A threonine at the start of a helix was the landmark of this site, with a glycine-rich loop beside it, a nonpolar patch nearby, and lysines and arginines around the rim. It belonged to the target, the endonuclease subunit of the Holliday junction resolvasome RuvABC from Marinobacterium.

Target sequence: MSLIIGIDPDSKKSGIGIFQDGKLVDLKTMDFFDLQEWTIEQHQAGAHFAVEDVQANKATYGRKIQRGSRQKEQAQMNCISQKVGRVKHSAELIVMWLERIGASYTLVKPLGGTAKAAKRKADLFKKMTGWEGRSSEDTRDAAMLALSVTRRQQRAKA

Starting minibinder, 93 residues: GIRRAIEELGKIMEKYMKAVAHTPEQRLIVRDLRRALSKLKKAKSPKEKIKIMIEILIFLLQEDIDTIEAKALDEETVERVVKLIDRLERMSQ

Modelled complex:
Amino acid sequence: MSLIIGIDPDSKKSGIGIFQDGKLVDLKTMDFFDLQEWTIEQHQAGAHFAVEDVQANKATYGRKIQRGSRQKEQAQMNCISQKVGRVKHSAELIVMWLERIGASYTLVKPLGGTAKAAKRKADLFKKMTGWEGRSSEDTRDAAMLALSVTRRQQRAKA
Amino acid sequence: GIRRAIEELGKIMEKYMKAVAHTPEQRLIVRDLRRALSKLKKAKSPKEKIKIMIEILIFLLQEDIDTIEAKALDEETVERVVKLIDRLERMSQ
Repeated sequence: MSLIIGIDPDSKKSGIGIFQDGKLVDLKTMDFFDLQEWTIEQHQAGAHFAVEDVQANKATYGRKIQRGSRQKEQAQMNCISQKVGRVKHSAELIVMWLERIGASYTLVKPLGGTAKAAKRKADLFKKMTGWEGRSSEDTRDAAMLALSVTRRQQRAKA
Repeated sequence: GIRRAIEELGKIMEKYMKAVAHTPEQRLIVRDLRRALSKLKKAKSPKEKIKIMIEILIFLLQEDIDTIEAKALDEETVERVVKLIDRLERMSQ
């Protein structure tokens, strides 16, 4: 019996995907304050959390920017870097909180191309998870994190 | 028909297995795929073959999210898998 919860960190509302006994049963989003309260409840229910390892992201260099003056290109890179920093900080806060409450968690390295395709294509996500309800890119990302850990745990028991 | 679907599945499987046979965890995936292929060979009806092929393709997608730093399924191949699943589902109606 397993409860695996994927968390896709965000500065405003993190994506949440819930697998119960290997099946995707819920998708939702939460800000950090709701997440604090909710994760205590899920920890008490025996949840394992799968959180994206945002520190494992390779780089921001190579991201596309609009061509222009040197100052314009630098400003675009600064904006991208601030955005990445906000997500990294949100992820750090989530992990610090999970550690503080004694919750079990795994940091999941950035997932491969199939997970990215499922993020963009809800039909593919449905084929992979059986999910019949509404979904968004953020909740699909969170569900892929949980699916990754679910599959790892199933293989470890084999 | 079904023969062409089996051929396309074979091409996808060959590509995947070459990419994911390097770690103990990946070898477990390959073991499960070989068992599924054996079930496919034993299947006696087209309807059963179609069901097994769909199961194999969904399994590949599910496992590709976890194990693939070596890029076993690029975007083109993922699209081929999705199209093949759709085709097989139509054939089973």

All structures and changes in binding were computed, not measured. Each mutant was compared with the parent sequence, the best design up to that point, and only an improvement replaced it. Residues numbered above 100 are the target's; the others named here are the binder's.

## Mutant 1: Asp86Ser

Asp86, on binder helix 5, formed a salt bridge with target Lys127. For this binder, Asp86Ser was predicted to be about binding-neutral. Serine made no lasting contact, but Glu89 also paired with Lys127, which may have made the lost bridge dispensable.

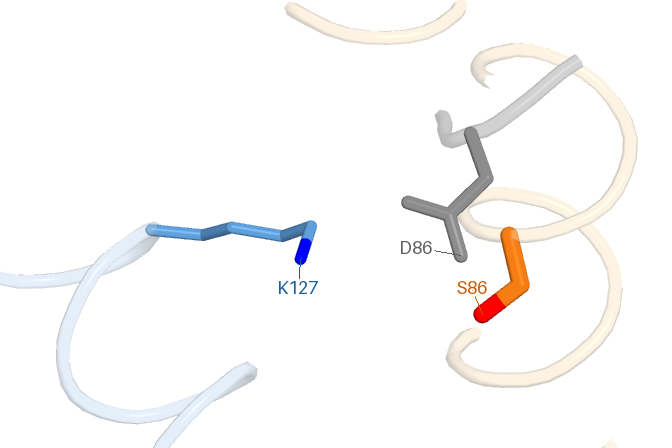
Asp86Ser beside target Lys127, with the old side chain gray, the new one orange and target residues blue. Only one of the repeated predictions is pictured each time, with dashes for its possible hydrogen bonds; some don't hold up in repeat predictions, and the text doesn't count them.

## Mutant 2: Leu61Arg/Asp66Gly

Leu61, on helix 3, lay against target Thr114, Leu124 and Met128, while loop residue Asp66 hydrogen-bonded to Ser148 and paired with Arg152. Weaker binding was computed for Leu61Arg/Asp66Gly. The complex could not be modelled reliably. A charge in the nonpolar patch, the loss of aspartate's polar contacts, or both could have been responsible.

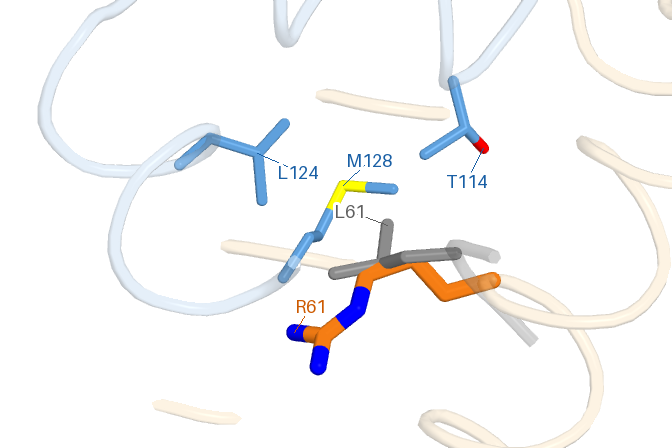
Leu61Arg with target Thr114, Leu124 and Met128.

## Mutant 3: Leu61Tyr

The same leucine, seated on the nonpolar patch, became tyrosine. The predicted verdict on Leu61Tyr was strongly unfavorable. Again no trustworthy binding arrangement emerged, suggesting that the patch accommodated larger, more polar side chains poorly.

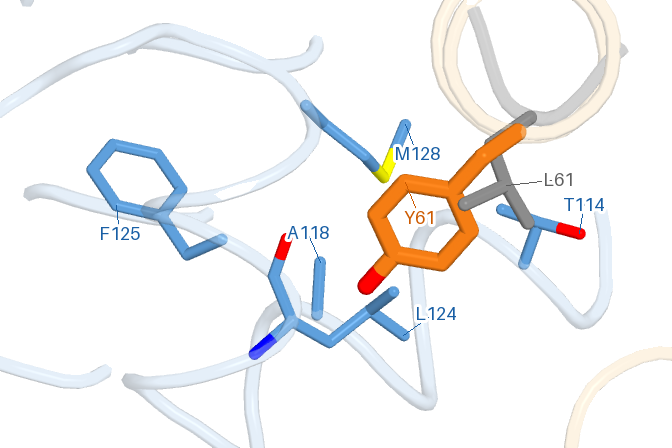
Leu61Tyr overlaid on the parent's pose, with target Thr114, Ala118, Leu124, Phe125 and Met128.

## Mutant 4: Phe59Tyr

Phe59, on helix 3, only grazed target Arg151. In the prediction, Phe59Tyr neither helped nor hindered appreciably. Tyrosine grazed the same arginine, so its hydroxyl apparently added little.

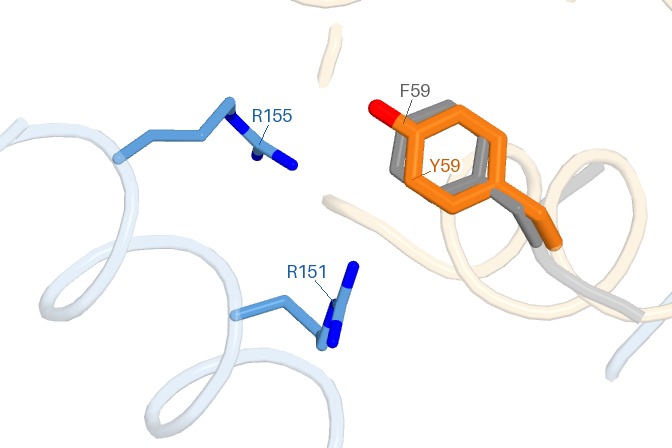
Phe59Tyr with target Arg151 and Arg155.

## Mutant 5: Ile58Val

Ile58, on helix 3, made marginal contact with target Lys127. Much tighter binding was computed for Ile58Val, which became the parent sequence.

Valine merely brushed Lys127 and Met128, and the larger changes lay elsewhere. On binder helix 2, Leu28 now packed against target Arg155, while Arg31 hydrogen-bonded to that residue's backbone and touched Ala158. Meanwhile Thr114 lost its packing with Leu61 and its hydrogen bond with Asp64, and Ile65 left Met144. Trimming a single carbon may have let the helices settle differently against the target.

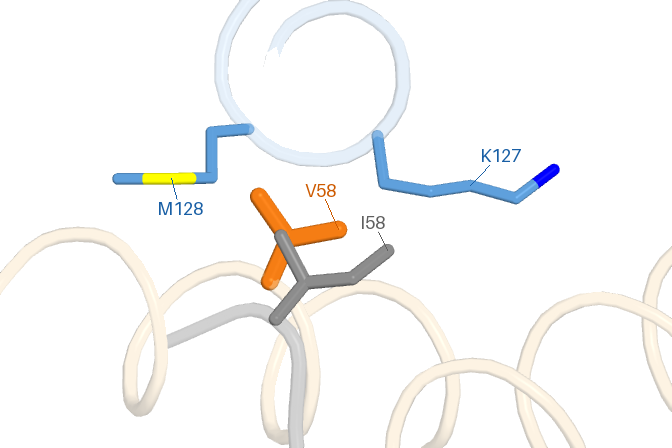
Ile58Val with target Lys127 and Met128.

## Mutant 6: Leu73Phe

Leu73, in a binder loop, lightly touched target Thr114. For Leu73Phe, the modelled verdict was strongly unfavorable. Phenylalanine found no stable partner, and the losses included Ile65's backbone hydrogen bond to Gly112 and Val78's contact with Leu124. The rigid ring perhaps distorted the loop.

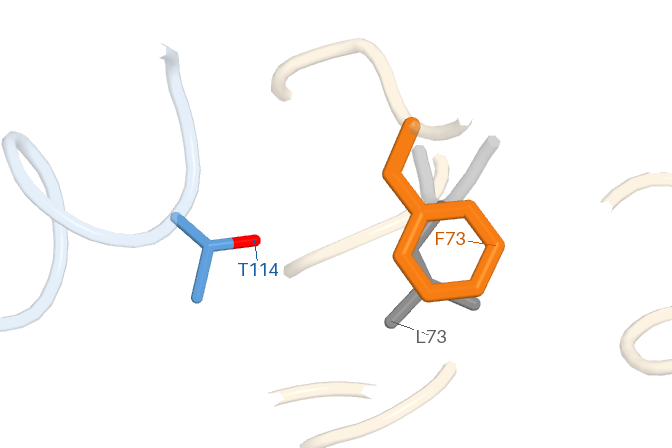
Leu73Phe with target Thr114.

## Mutant 7: Ala36Gly/Asp64Ser

Ala36, on helix 2, had no persistent target contact, and loop residue Asp64 rested against target Thr114. Ala36Gly/Asp64Ser was predicted to help binding, and both mutations joined the parent sequence.

Gly36 remained out of contact, whereas Ser64 hydrogen-bonded through its backbone to Thr114, including to that residue's main chain. Asp66 lost a salt bridge to Arg155. A small, neutral side chain plausibly let the backbones fit together, although neither mutation was tested alone.

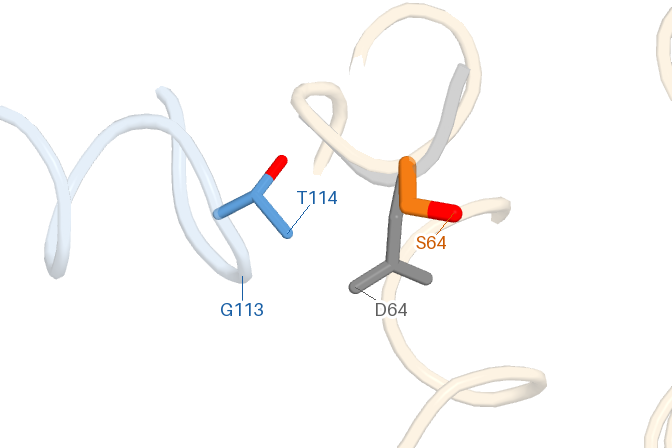
Asp64Ser with target Gly113 and Thr114.

## Mutant 8: Phe59Tyr/Ile65Val

Phe59 by now packed against target Arg151. Loop residue Ile65 nestled among Thr114, Ala115, Leu147 and Ser148, its backbone bonded to Gly112. Much weaker binding was computed for Phe59Tyr/Ile65Val. Valine touched only Leu111 and Ser148 and lost the backbone bond, while tyrosine scarcely reached Arg151. Ile65Val was the likelier cause, though Phe59Tyr had been neutral only in an earlier parent.

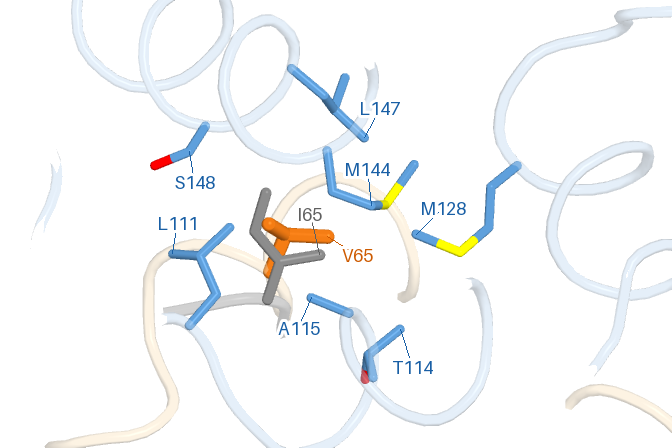
Ile65Val with target Leu111, Thr114, Ala115, Leu147 and Ser148.

## Mutant 9: Glu25Asp/Ile65Val

Glu25, on helix 2, formed a salt bridge with target Arg155, and Ile65 occupied its niche beside Thr114. The predicted verdict on Glu25Asp/Ile65Val was unfavorable. Aspartate kept the bridge, but valine retained only Ala115 and Ser148, and the main-chain bonds to Gly112 and Thr114 disappeared. Both Val65 mutants thus suggested that isoleucine's extra reach helped seat the loop.

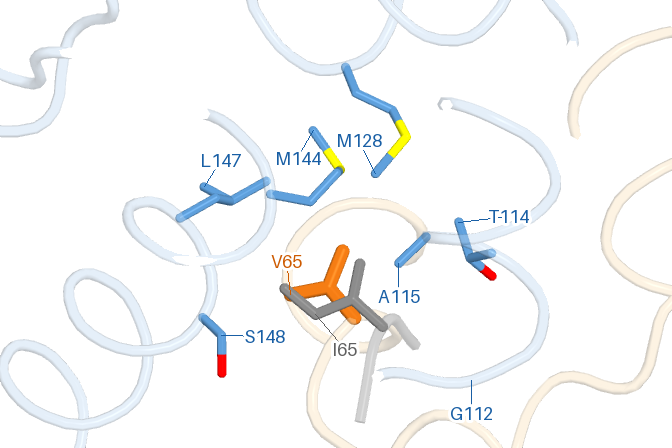
Ile65Val with target Gly112, Thr114, Ala115, Leu147 and Ser148.

## Mutant 10: Val78Ile/Val82Asp

On helix 5, Val78 contacted target Thr114 and Val82 contacted Lys127. Val78Ile/Val82Asp hindered binding in the prediction. Isoleucine reached Gly113 as well as Thr114, and aspartate touched Leu124 and paired with Lys127. However, Arg31 and Ser64 lost their bonds to the target backbone, which may have outweighed the new salt bridge.

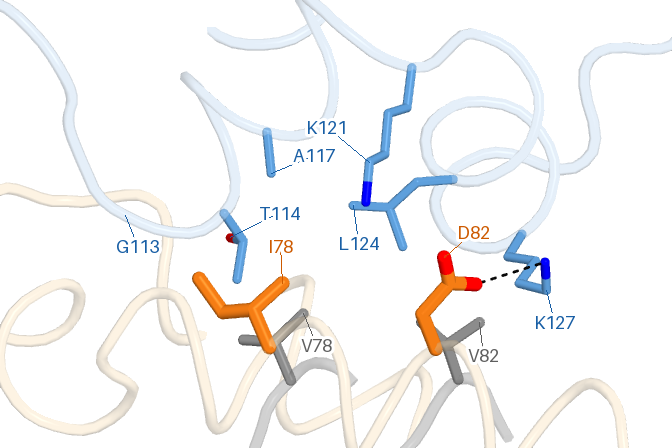
Val78Ile/Val82Asp with target Gly113, Thr114, Leu124 and Lys127.

## Mutant 11: Arg35Phe

Arg35, on helix 2, just reached target Ala158. Essentially unaltered binding was computed for Arg35Phe. Phenylalanine made no sustained contact, and this peripheral position probably had little to lose.

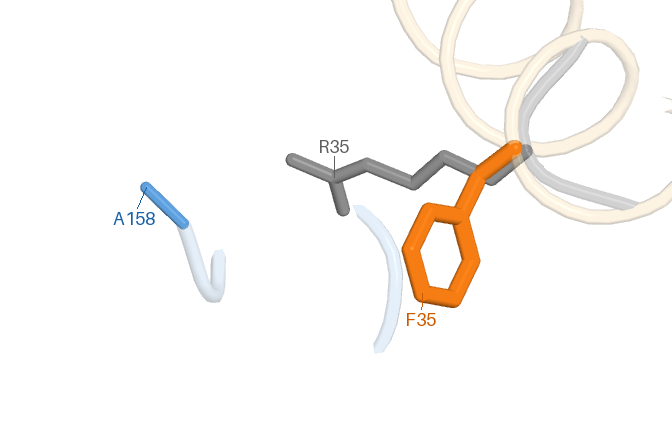
Arg35Phe with target Ala158.

## Mutant 12: Glu89Leu

Glu89, on helix 5, paired with target Lys127. For Glu89Leu, the computed verdict was unfavorable. Leucine did not engage the target, and Leu61 and Ser64 lost backbone hydrogen bonding to Thr114. This charge pair seemed to matter more than that of Asp86, although the two were tested in different parents.

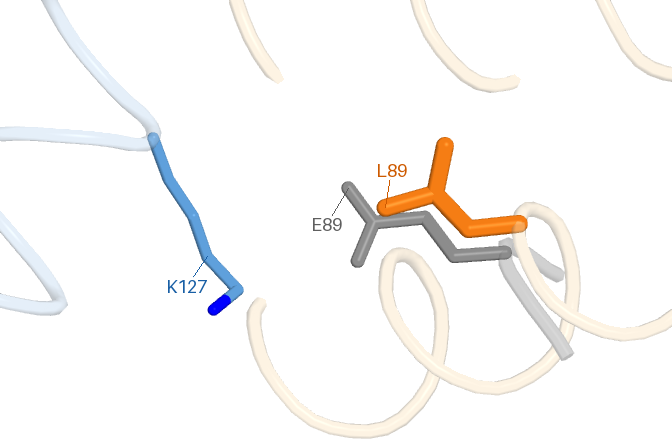
Glu89Leu with target Lys127.

## Mutant 13: Leu73Met

Leu73, the loop residue skimming target Thr114, became methionine. Leu73Met was predicted to be roughly binding-neutral. Methionine kept the light contact, and added interactions of Arg35 with Ala158 and Val78 with Leu124 brought no clear benefit. A flexible chain apparently fitted where phenylalanine's ring had not.

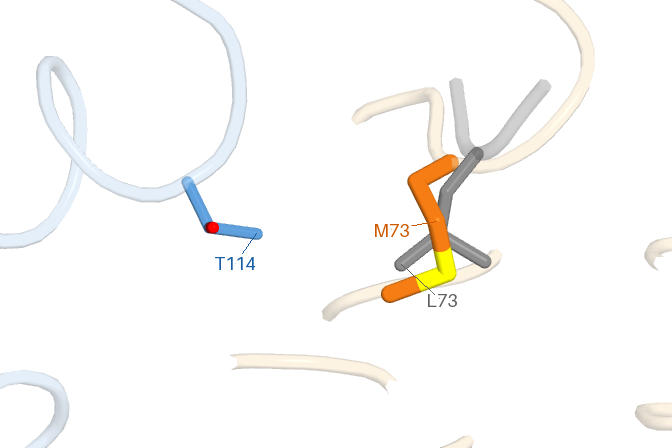
Leu73Met with target Thr114.

## Mutant 14: Glu25Tyr/Gln62Glu

Glu25 paired with target Arg155. Gln62, on helix 3, hydrogen-bonded to the Met128 backbone and lay against Leu147 and Arg151. Far weaker binding was computed for Glu25Tyr/Gln62Glu.

Tyrosine packed against Arg155, and glutamate touched Met128 and paired with Arg151, but the binder shifted, and Leu28, Ile29 and Arg31 lost their hold on Arg155. Unlike glutamine, charged glutamate cannot donate a hydrogen bond to a backbone carbonyl. That loss or the missing Glu25 bridge could have unseated the binder.

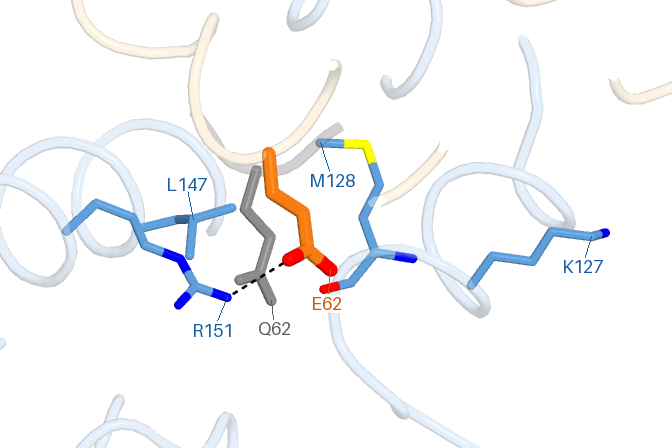
Gln62Glu with target Lys127, Met128, Leu147 and Arg151.

## Mutant 15: Ser64His/Val78Asn

Ser64 held target Thr114 through backbone hydrogen bonds, and Val78 packed against it. The modelled verdict on Ser64His/Val78Asn was unfavorable. Histidine still bonded to Thr114 but lost the link between main chains, and asparagine hardly touched it. Leu61 also left Leu124. Bulk in the loop or polarity on helix 5 may have loosened the fit.

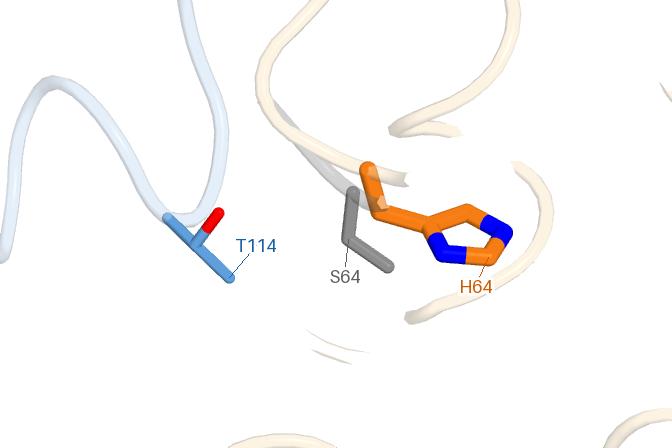
Ser64His with target Thr114.

## Mutant 16: Arg31Tyr

Arg31, on helix 2, hydrogen-bonded to the backbone of target Arg155. Arg31Tyr was predicted to hinder binding greatly. Tyrosine made no stable contact, and Glu63 stopped packing against Arg155. Arginine's long, flexible donor probably reached a carbonyl that tyrosine could not.

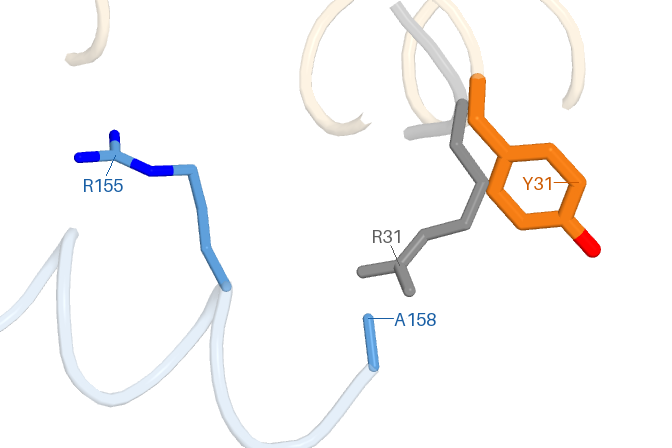
Arg31Tyr with target Arg155 and Ala158.

## The resulting design and the site's preferences

The best design carried Ala36Gly/Ile58Val/Asp64Ser. Its interface was modelled with confidence, and its predicted binding was far better than that of the start.

Final sequence: GIRRAIEELGKIMEKYMKAVAHTPEQRLIVRDLRRGLSKLKKAKSPKEKIKIMIEILVFLLQESIDTIEAKALDEETVERVVKLIDRLERMSQ

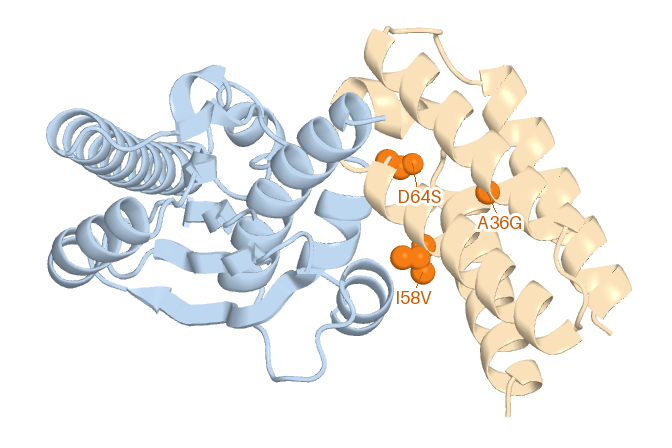
The final complex, with the target pale blue, the binder pale orange and side chains that differ from the start as orange spheres.

At the center of the site, the predictions favored a binder loop whose backbone bonded to target Gly112 and Thr114, with small Ser64 and space-filling Ile65. Around it, they favored aliphatic Leu61 against Leu124 and Met128, the smaller valine at position 58, and nonpolar Val78 against Thr114.

Toward the rim, they favored donors for the target backbone, Arg31 for Arg155 and Gln62 for Met128, along with acids facing basic residues: Glu89 at Lys127, and Glu25, Glu63 and Asp66 along the helix bearing Arg151, Arg152 and Arg155. Evidence for positions 25, 62, 64, 65, 66 and 78 came only from paired mutations, and Glu63 was never varied.

The predictions argued against the aromatic rings tried at positions 31, 61 and 73, shortening Ile65, removing the charge of Glu89, and gaining salt bridges at the expense of hydrogen bonds to the target backbone.